# Designing a nanobody against tubulin-specific chaperone A

Our target was tubulin-specific chaperone A from *Anaeramoeba flamelloides*.

Target sequence: MSNSVKQIRIKTGACKRLYKEKKYYEMEATKQENKIKELRNKNTDQYTINKQEEILQETRSMIPDCVNRLENYYEGLVELVENERENAEVNQTTQYKDALEIIEEVKQLFD

Starting nanobody, numbered sequentially along its chain: QVQLQESGGGLVQAGGSLRLSCAASGNTIGTGRVGWYRQAPGKEREFVAAIYGSGRTKYADSVKGRFTISRDNAKNTVYLQMNSLKPEDTAVYYCASAGKYYWGQGTQVTVSS

Co-folded model of the target and the binder:
């Protein structure tokens, strides 16, 4: 496996993991927001609500961290793919094709 | 929790300039990607420009050479300098961060002929 194909595989895997993690934390944040709304509607004590707010804030903090890390891998992956666009030894590999797929999936976060 | 606030919109004559600001509060937006988007009446929201954590920038073709995005990390603020404005630039301008997870409320830009 060429160094370019190896780096493409590594960055593709990182993009996939971080994209999936971002989606999980978004879902978890929404669930936590709804839980807090229900507790407030029931006039739950402030200590209990404060604990749930802490959990929400922790969950929310993971989203930008995932996106910042995803940005780095995504930008590097786009550069690698563009550099090898006309290289048949690379552009026909499954790693290159998988990279194109994740690039297209992640692109909407940024454009 | 991150909150975004756009400012700097207004009415300007064609050929004029405006500078939009996207100020953020919270821990993480100042190091990540921030994008500007706009939505004209009756149209879908469209990408305008972005600045990445690395400092790299990207622009929609319709604004290249006229708009410049920049970041002041000390102020946790991203700017959009809009020059040579045209009536077709009229829209509500939004900033977004964390992969469009956080959005501002928008600021109106109106370019008269």
């Amino acid at each position: 496996m060429s160094n370019s194909v190896k780096q493409i595989r590594i960055k593709t895997g990182a993009c996939k993991r971080l994209y999936k993690e971002k989606k999980y934390y978004e879902m978890e944040a929404t669930k936590q927001e709804n839980k807090i709304k229900e507790l407030r509607n029931k006039n739950t004590d402030q200590y209990t609500i404060n604990k749930q707010e802490e959990i929400l804030q922790e969950t929310r903090s993971m989203i930008p961290d995932c996106v910042n890390r995803l940005e780095n891998y995504y930008e590097g992956l786009v550069e690698l793919v563009e550099n090898e666009r006309e290289n048949a030894e690379v552009n026909q590999t499954t790693q290159y094709k998988d990279a194109l797929e994740i690039i297209e999936e992640v692109k909407q976060l940024f454009d | 929790q991150v909150q975004l606030q756009e400012s700097g919109g207004g009415l300007v004559q064609a050929g004029g300039s405006l500078r939009l600001s996207c100020a953020a509060s919270g821990n993480t937006i100042g190091t990540g990607r921030v994008g500007w988007y706009r939505q004209a009446p009756g149209k879908e929201r469209e990408f305008v420009a972005a600045i990445y954590g690395s400092g790299r920038t990207k622009y929609a073709d319709s604004v290249k050479g006229r708009f410049t995005i920049s970041r002041d990390n000390a102020k946790n603020t991203v700017y959009l300098q809009m020059n040579s404005l045209k009536p077709e630039d009229t829209a509500v301008y939004y900033c977004a961060s964390a992969g469009k997870y956080y959005w501002g409320q928008g600021t109106q830009v109106t370019v008269s002929s």

Every structure and binding effect here came from computation, and none from measurement.

## 1. Y102D

Bearing the Y102D substitution, the binder was predicted to bind less strongly than the starting design, our first template. Tyr102, in CDR3, had rested against the target's Pro64, and the mutant could not be placed reliably. A short, charged aspartate was probably a poor replacement for a ring covering a nonpolar surface.

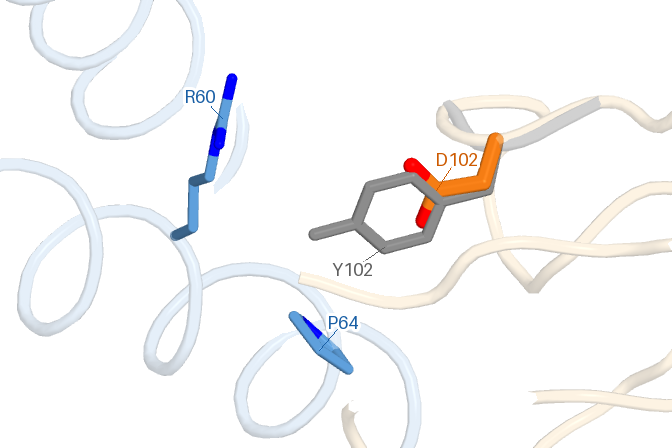
Y102D laid onto the earlier pose near Arg60 and Pro64, with the old side chain gray, the new one orange and target residues blue. Each close-up shows one of several predicted models, with close polar atoms joined by dashes; the description keeps to bonds found in a majority of the models.

## 2. R33L/G53D/Y102R

The binder with R33L/G53D/Y102R underperformed the template in predicted binding. Arg33, in CDR1, had lain against the target's Glu71 and Phe110, with backbone-mediated hydrogen bonds to both. Gly53, in CDR2, had grazed Glu71, and Tyr102 had covered Pro64. The mutant's pose was uncertain, and we could not single out one substitution.

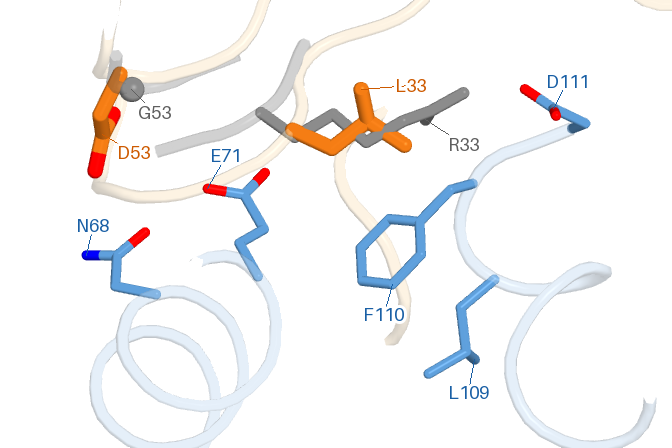
R33L and G53D laid onto the earlier pose, near the target's Asn68, Glu71 and Phe110.

## 3. T28F

Following T28F, the modelled complex was about equally stable, so the template stayed. Thr28, in CDR1, had no lasting contact with the target, which may explain the indifference. The mutant's pose was unreliable, however, so we could not tell what the new ring did.

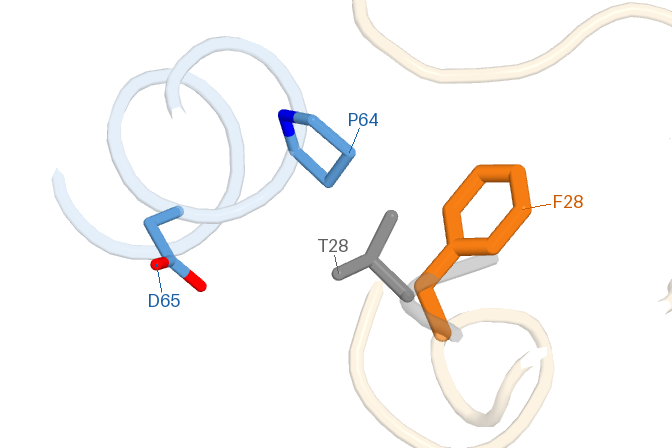
T28F, with the target's Pro64 and Asp65.

## 4. Y52F

For Y52F, the computed result was a gain in binding, and this mutant became the template. Tyr52, in CDR2, had leaned on the target's Glu75, whereas phenylalanine also reached Glu71 and Phe110. Dropping the hydroxyl perhaps let the ring settle closer to that nonpolar neighbor.

Elsewhere, the binder's Tyr37 met Asp111, the Gly53 backbone hydrogen-bonded to Glu71, and Ser54 bonded to Glu75. The binder's Lys100 lost its hydrogen bond to the Asp111 backbone.

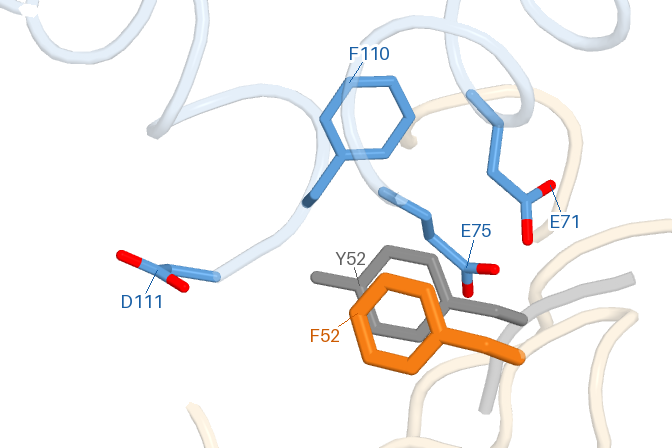
Y52F, with the target's Glu71, Glu75, Phe110 and Asp111.

## 5. G32T

The predicted affinity of G32T came out ahead of the template's, and we carried it forward. Gly32, in CDR1, had only brushed the target's Glu71, and threonine brushed Asn68 as well. The binder's Lys100 regained its bond to the Asp111 backbone, while Phe52 lost its packing with Glu71. These small changes did not clearly explain the gain, though threonine may have stiffened the loop.

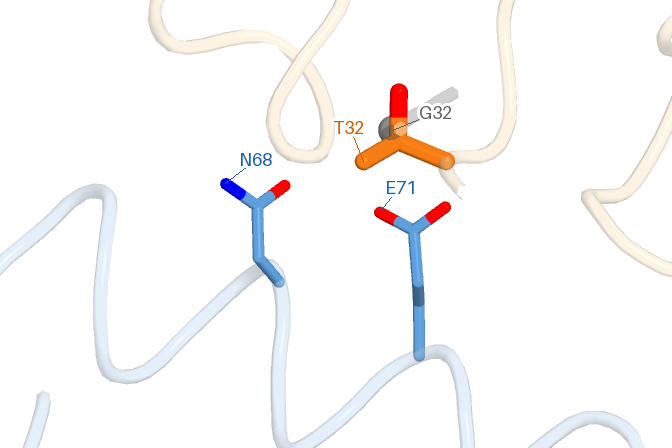
G32T, with the target's Asn68 and Glu71.

## 6. K100R

With K100R, the binder was expected to hold the target less strongly. Lys100, in CDR3, had lain against the target's Leu109 and hydrogen-bonded to the backbones of Gln108 and Asp111. Arginine merely skimmed all three. The charge was conserved, so the shape of lysine's compact tip seemed to matter.

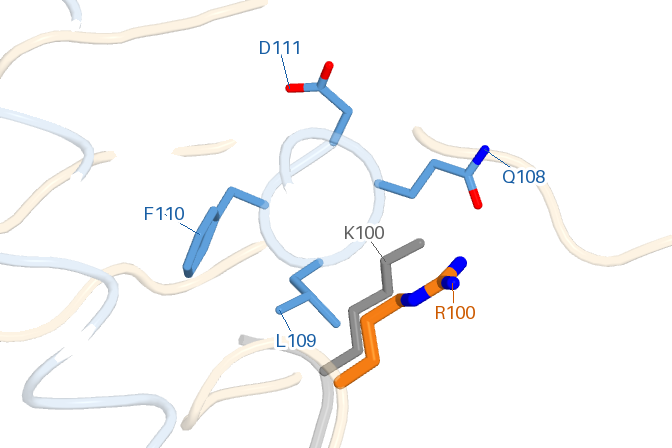
K100R, with target residues Gln108 through Asp111.

## 7. R33T

The binder with R33T fell far below the template in predicted binding, and no dependable pose emerged. Arg33 had spanned the target's Glu71 and Phe110, hydrogen-bonding to the latter's backbone. Threonine was probably too short to cover that surface.

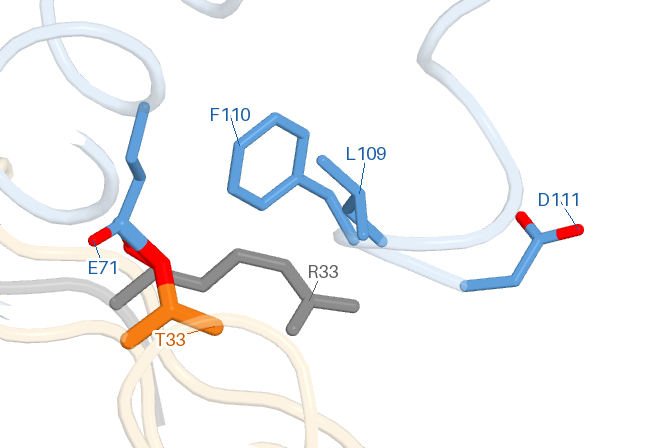
R33T, with the target's Glu71, Leu109, Phe110 and Asp111.

## 8. K100M

After K100M, the computed complex was much less stable, and its arrangement was uncertain. Methionine resembles lysine's flexible stem but lacks its amino group. It could not have donated Lys100's hydrogen bonds to the target's Gln108 and Asp111 backbones, a likely reason for the loss.

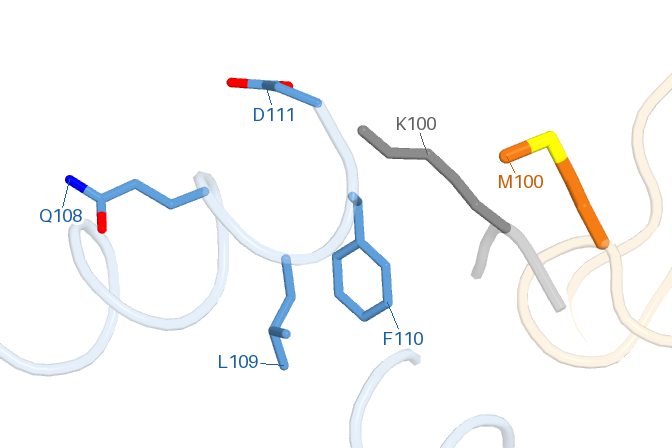
K100M, with target residues Gln108 through Asp111.

## 9. T32Q/G53K/A98L

When we examined T32Q/G53K/A98L, the prediction was a loss of binding relative to the template. Gln32 only grazed the target's Glu71. Lys53, however, hydrogen-bonded to Asn68 and Asn72, which glycine had not, and Leu98 in CDR3 added Asn68 to alanine's contact with Pro64. The contacts did not account for this result, a reminder that a busier interface need not score better.

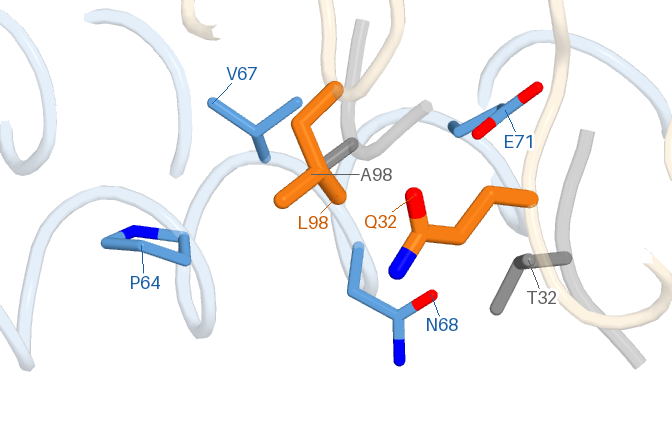
A98L and T32Q, with the target's Pro64, Val67, Asn68 and Glu71.

## 10. G99Y

The modelled affinity of G99Y came out far behind the template's. Gly99, in CDR3, had sat in light contact with the target's Val67, Glu71, Leu109 and Phe110, and the mutant had no trustworthy pose. There may have been no room for a ring, or the loop may have needed glycine's flexibility.

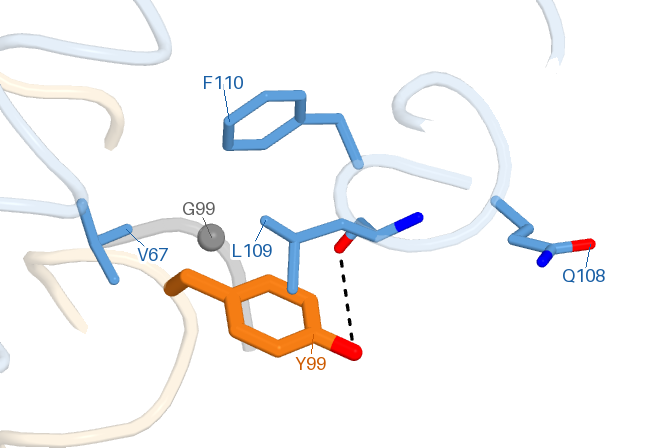
G99Y, with the target's Val67, Gln108, Leu109 and Phe110.

## 11. K58N

Carrying K58N, the binder was predicted to bind more strongly, giving us a new template. Lys58, in CDR2, had formed a salt bridge with the target's Asp111, while asparagine made no persistent contact. That left the gain unexplained, although exposed salt bridges often contribute little because water competes for both partners.

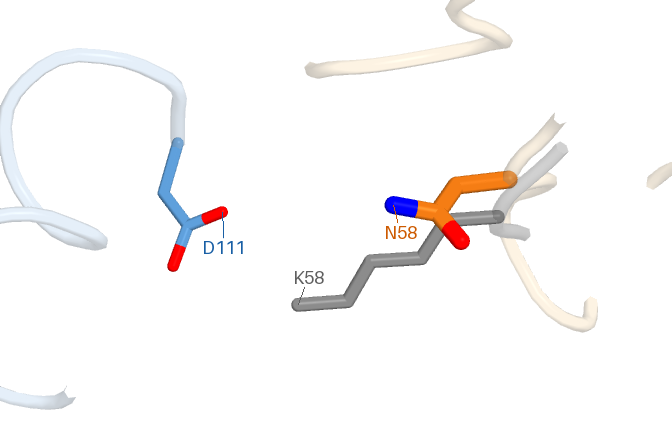
K58N, with the target's Asp111.

## 12. K100Y

The binder with K100Y trailed the template by a wide margin in computed binding. Like Lys100, tyrosine hydrogen-bonded to the backbone of the target's Asp111, and it also packed against Leu109. So the contacts alone did not explain the drop. Together with the arginine and methionine mutants, it suggested a need for both lysine's charge and its shape.

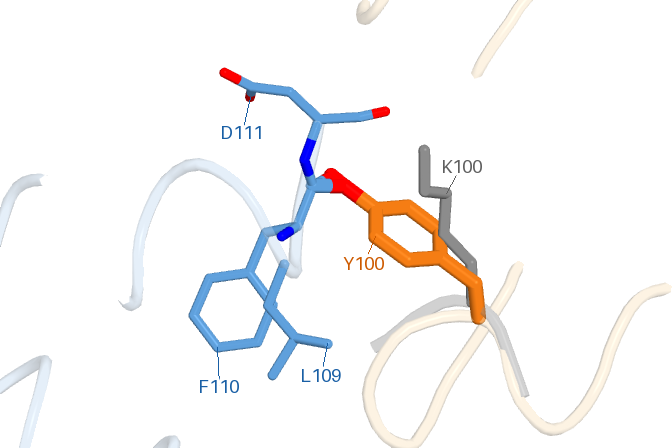
K100Y, with the target's Leu109, Phe110 and Asp111.

## 13. R33S/F52V/A98V

Following R33S/F52V/A98V, the predicted complex was far less stable, with no well-defined pose. Arg33 had covered the target's Glu71 and Phe110, Phe52 had met Tyr74 and Glu75, and Ala98 had touched Pro64. Shrinking two large side chains plausibly hollowed out the interface, but the three effects could not be separated.

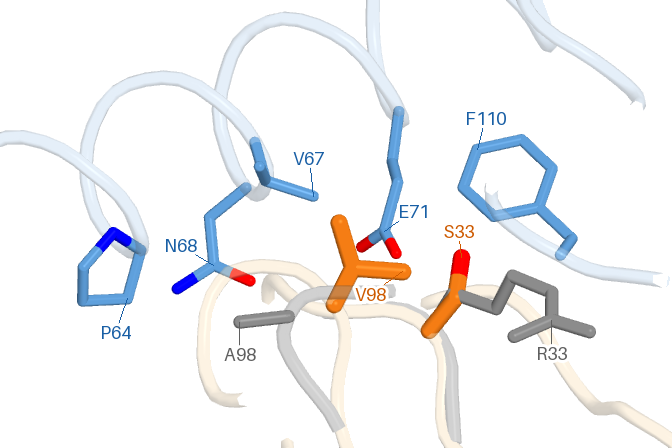
A98V and R33S laid onto the earlier pose, near the target's Pro64, Glu71 and Phe110.

## 14. F52Y/G99I/Y102F

For F52Y/G99I/Y102F, the calculation gave a large loss of binding and an unreliable pose. In the template, Phe52 lay against the target's Tyr74 and Glu75, the Gly99 backbone bonded to Glu71, and Tyr102 covered Pro64. Reversing Y52F and filling the glycine position were both suspects, given earlier mutants, but neither was isolated here.

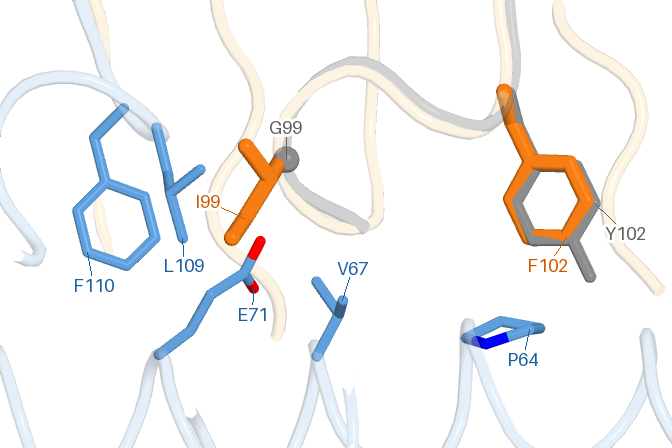
G99I and Y102F, with the target's Pro64, Val67, Glu71, Leu109 and Phe110.

## 15. F52K/G53R/R56S

The expected affinity of F52K/G53R/R56S came out ahead, and this CDR2 mutant became the template. Lys52 exchanged the ring's packing for a salt bridge with the target's Glu75, and Arg53 packed against Asn68. Ser56 gave up arginine's contact with Glu75 and its salt bridge to Glu82.

The pose shifted too. The binder's Thr31 backbone bonded to Asn68, Thr32 moved from Asn68 to Pro64, and Arg33 formed a salt bridge with Glu71. Hydrogen bonds from Tyr37 to the Phe110 backbone and from Ser54 to Glu75 disappeared. Better charge pairing along this acidic helix may have helped, but the credit belonged to the set.

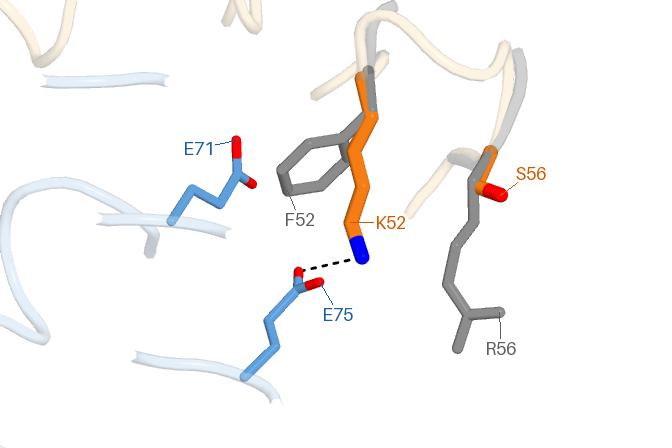
F52K and R56S near the target's Glu71 and Glu75, with the old binder laid onto the new pose.

## 16. T31N/R33S/Y101T

Bearing T31N/R33S/Y101T, the binder was predicted to bind much less strongly and could not be positioned with confidence. The Thr31 backbone had bonded to the target's Asn68, Arg33 had engaged Glu71 and Phe110, and Tyr101 in CDR3 had lain against Glu26 and Ile63. Once more, a small residue at binder position 33 accompanied a steep loss, though removing the tyrosine ring could also have contributed.

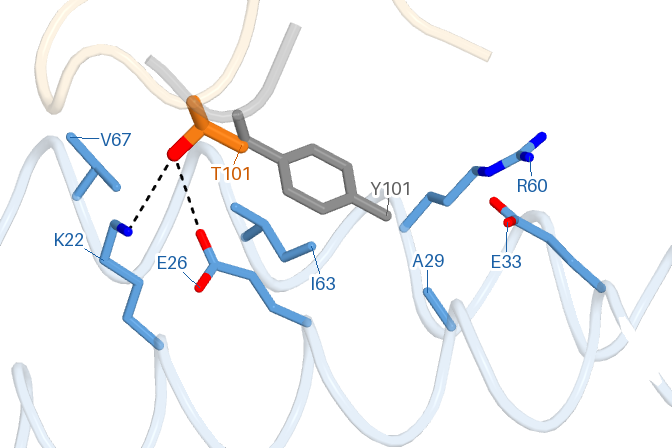
Y101T, with target residues including Glu26, Arg60 and Ile63.

## 17. T31N/T32N/R53G

The binder with T31N/T32N/R53G badly underperformed the template in modelled binding, and its pose was in doubt. Thr31 and Arg53 had both engaged the target's Asn68, while Thr32 had packed against Pro64. Changing all three may have loosened the hold on this stretch of helix.

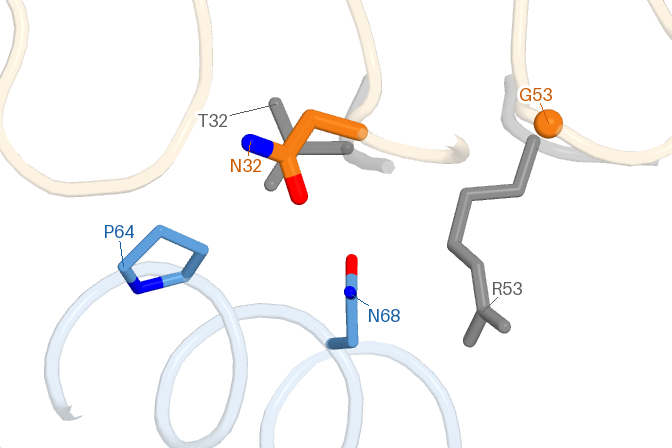
T32N and R53G laid onto the earlier pose, near the target's Pro64 and Asn68.

## 18. T32H/R33W/K52F/S56R

With T32H/R33W/K52F/S56R, the computed complex was more stable, and we adopted it as the template. His32 packed against the target's Asn68, where threonine had met Pro64. Trp33 lost arginine's salt bridge and its bond to the Phe110 backbone, but still covered Glu71 and Phe110 and made a backbone hydrogen bond to Glu71. Phe52 traded lysine's salt bridge for packing against Glu71, Tyr74, Glu75 and Phe110. Arg56, unlike the idle serine, paired with Glu75 and Glu82.

The pose moved again. The binder's Tyr37 packed against Asp111 and bonded to its backbone, and the Arg53 backbone bonded to Glu71. Thr31 and Arg53 left Asn68, and Lys100 lost a salt bridge to Asp111. Two rings sharing Phe110, with arginine satisfying nearby glutamates, offered a plausible explanation for the group's gain.

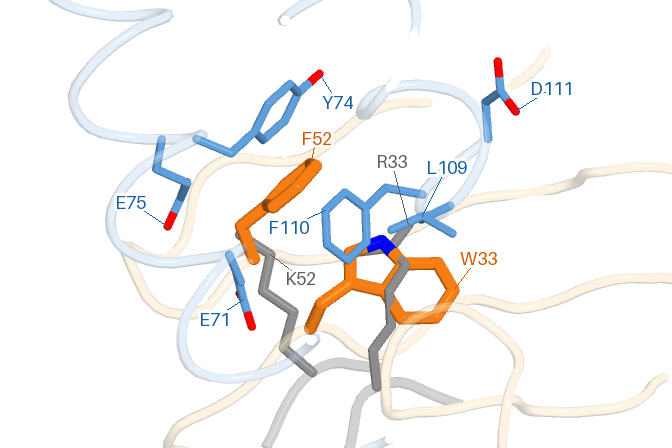
R33W and K52F, with the target's Glu71, Tyr74, Glu75 and Phe110.

## 19. R53S/S54L/G99E/Y101L

Finally, R53S/S54L/G99E/Y101L gave a large loss in predicted binding and no credible pose. The Arg53 backbone had bonded to the target's Glu71, and Ser54 to Glu75. Gly99 had sat close to Val67, Leu109 and Phe110, while Tyr101 had covered Ile63 and Pro64 and bonded to the Arg60 backbone. Lost hydroxyl groups and a charge in a tight, nonpolar spot could all have contributed.

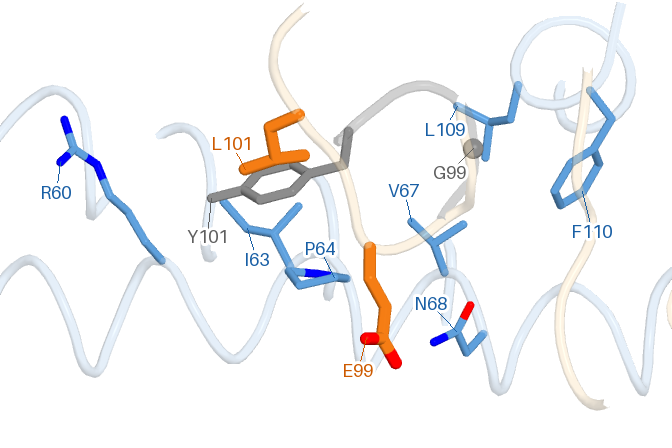
Y101L and G99E laid onto the earlier pose, near the target's Arg60, Ile63, Val67 and Phe110.

## What the predictions favored

The best design overall was mutant 18, which differed from the start by G32H/R33W/Y52F/G53R/K58N. Its predicted binding was far better than the starting design's, and its interface was modelled with confidence.

Final sequence: QVQLQESGGGLVQAGGSLRLSCAASGNTIGTHWVGWYRQAPGKEREFVAAIFRSGRTNYADSVKGRFTISRDNAKNTVYLQMNSLKPEDTAVYYCASAGKYYWGQGTQVTVSS

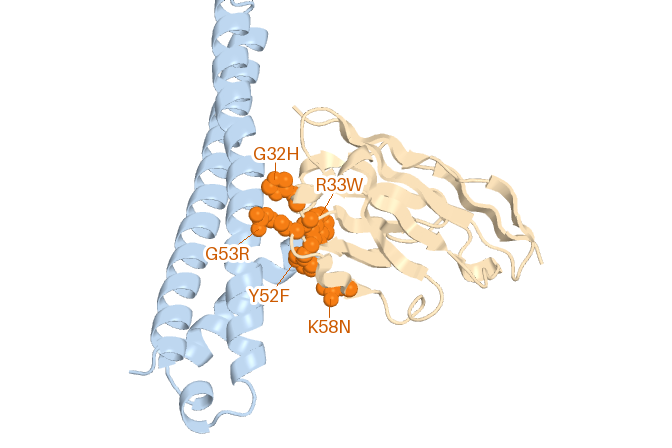
The final complex, with the target pale blue, the binder pale orange and side chains that differ from the start as orange spheres.

So what did this target want? Over its Glu71 and Phe110, the predictions favored a large side chain at binder position 33, arginine or tryptophan. At binder position 52, phenylalanine beat tyrosine, and lysine also served within one combination. The target's Glu75 and Glu82 were matched by hydrogen-bond donors and positive charge, from the binder's Ser54 and Arg56. His32 and Arg53 arrived in improving groups, so their individual worth remained open.

Around the target's Ile63 and Pro64, the predictions favored keeping the binder's Tyr101 and Tyr102, with Ala98 alongside. At the target's C-terminus they favored the binder's Lys100, while framework residues Tyr37 and Phe47 rested against Asp111. The salt bridge from binder position 58 was dispensable.

The predictions argued against shrinking binder position 33, adding bulk at Gly99, putting charge at Tyr102, or replacing Lys100, even with arginine.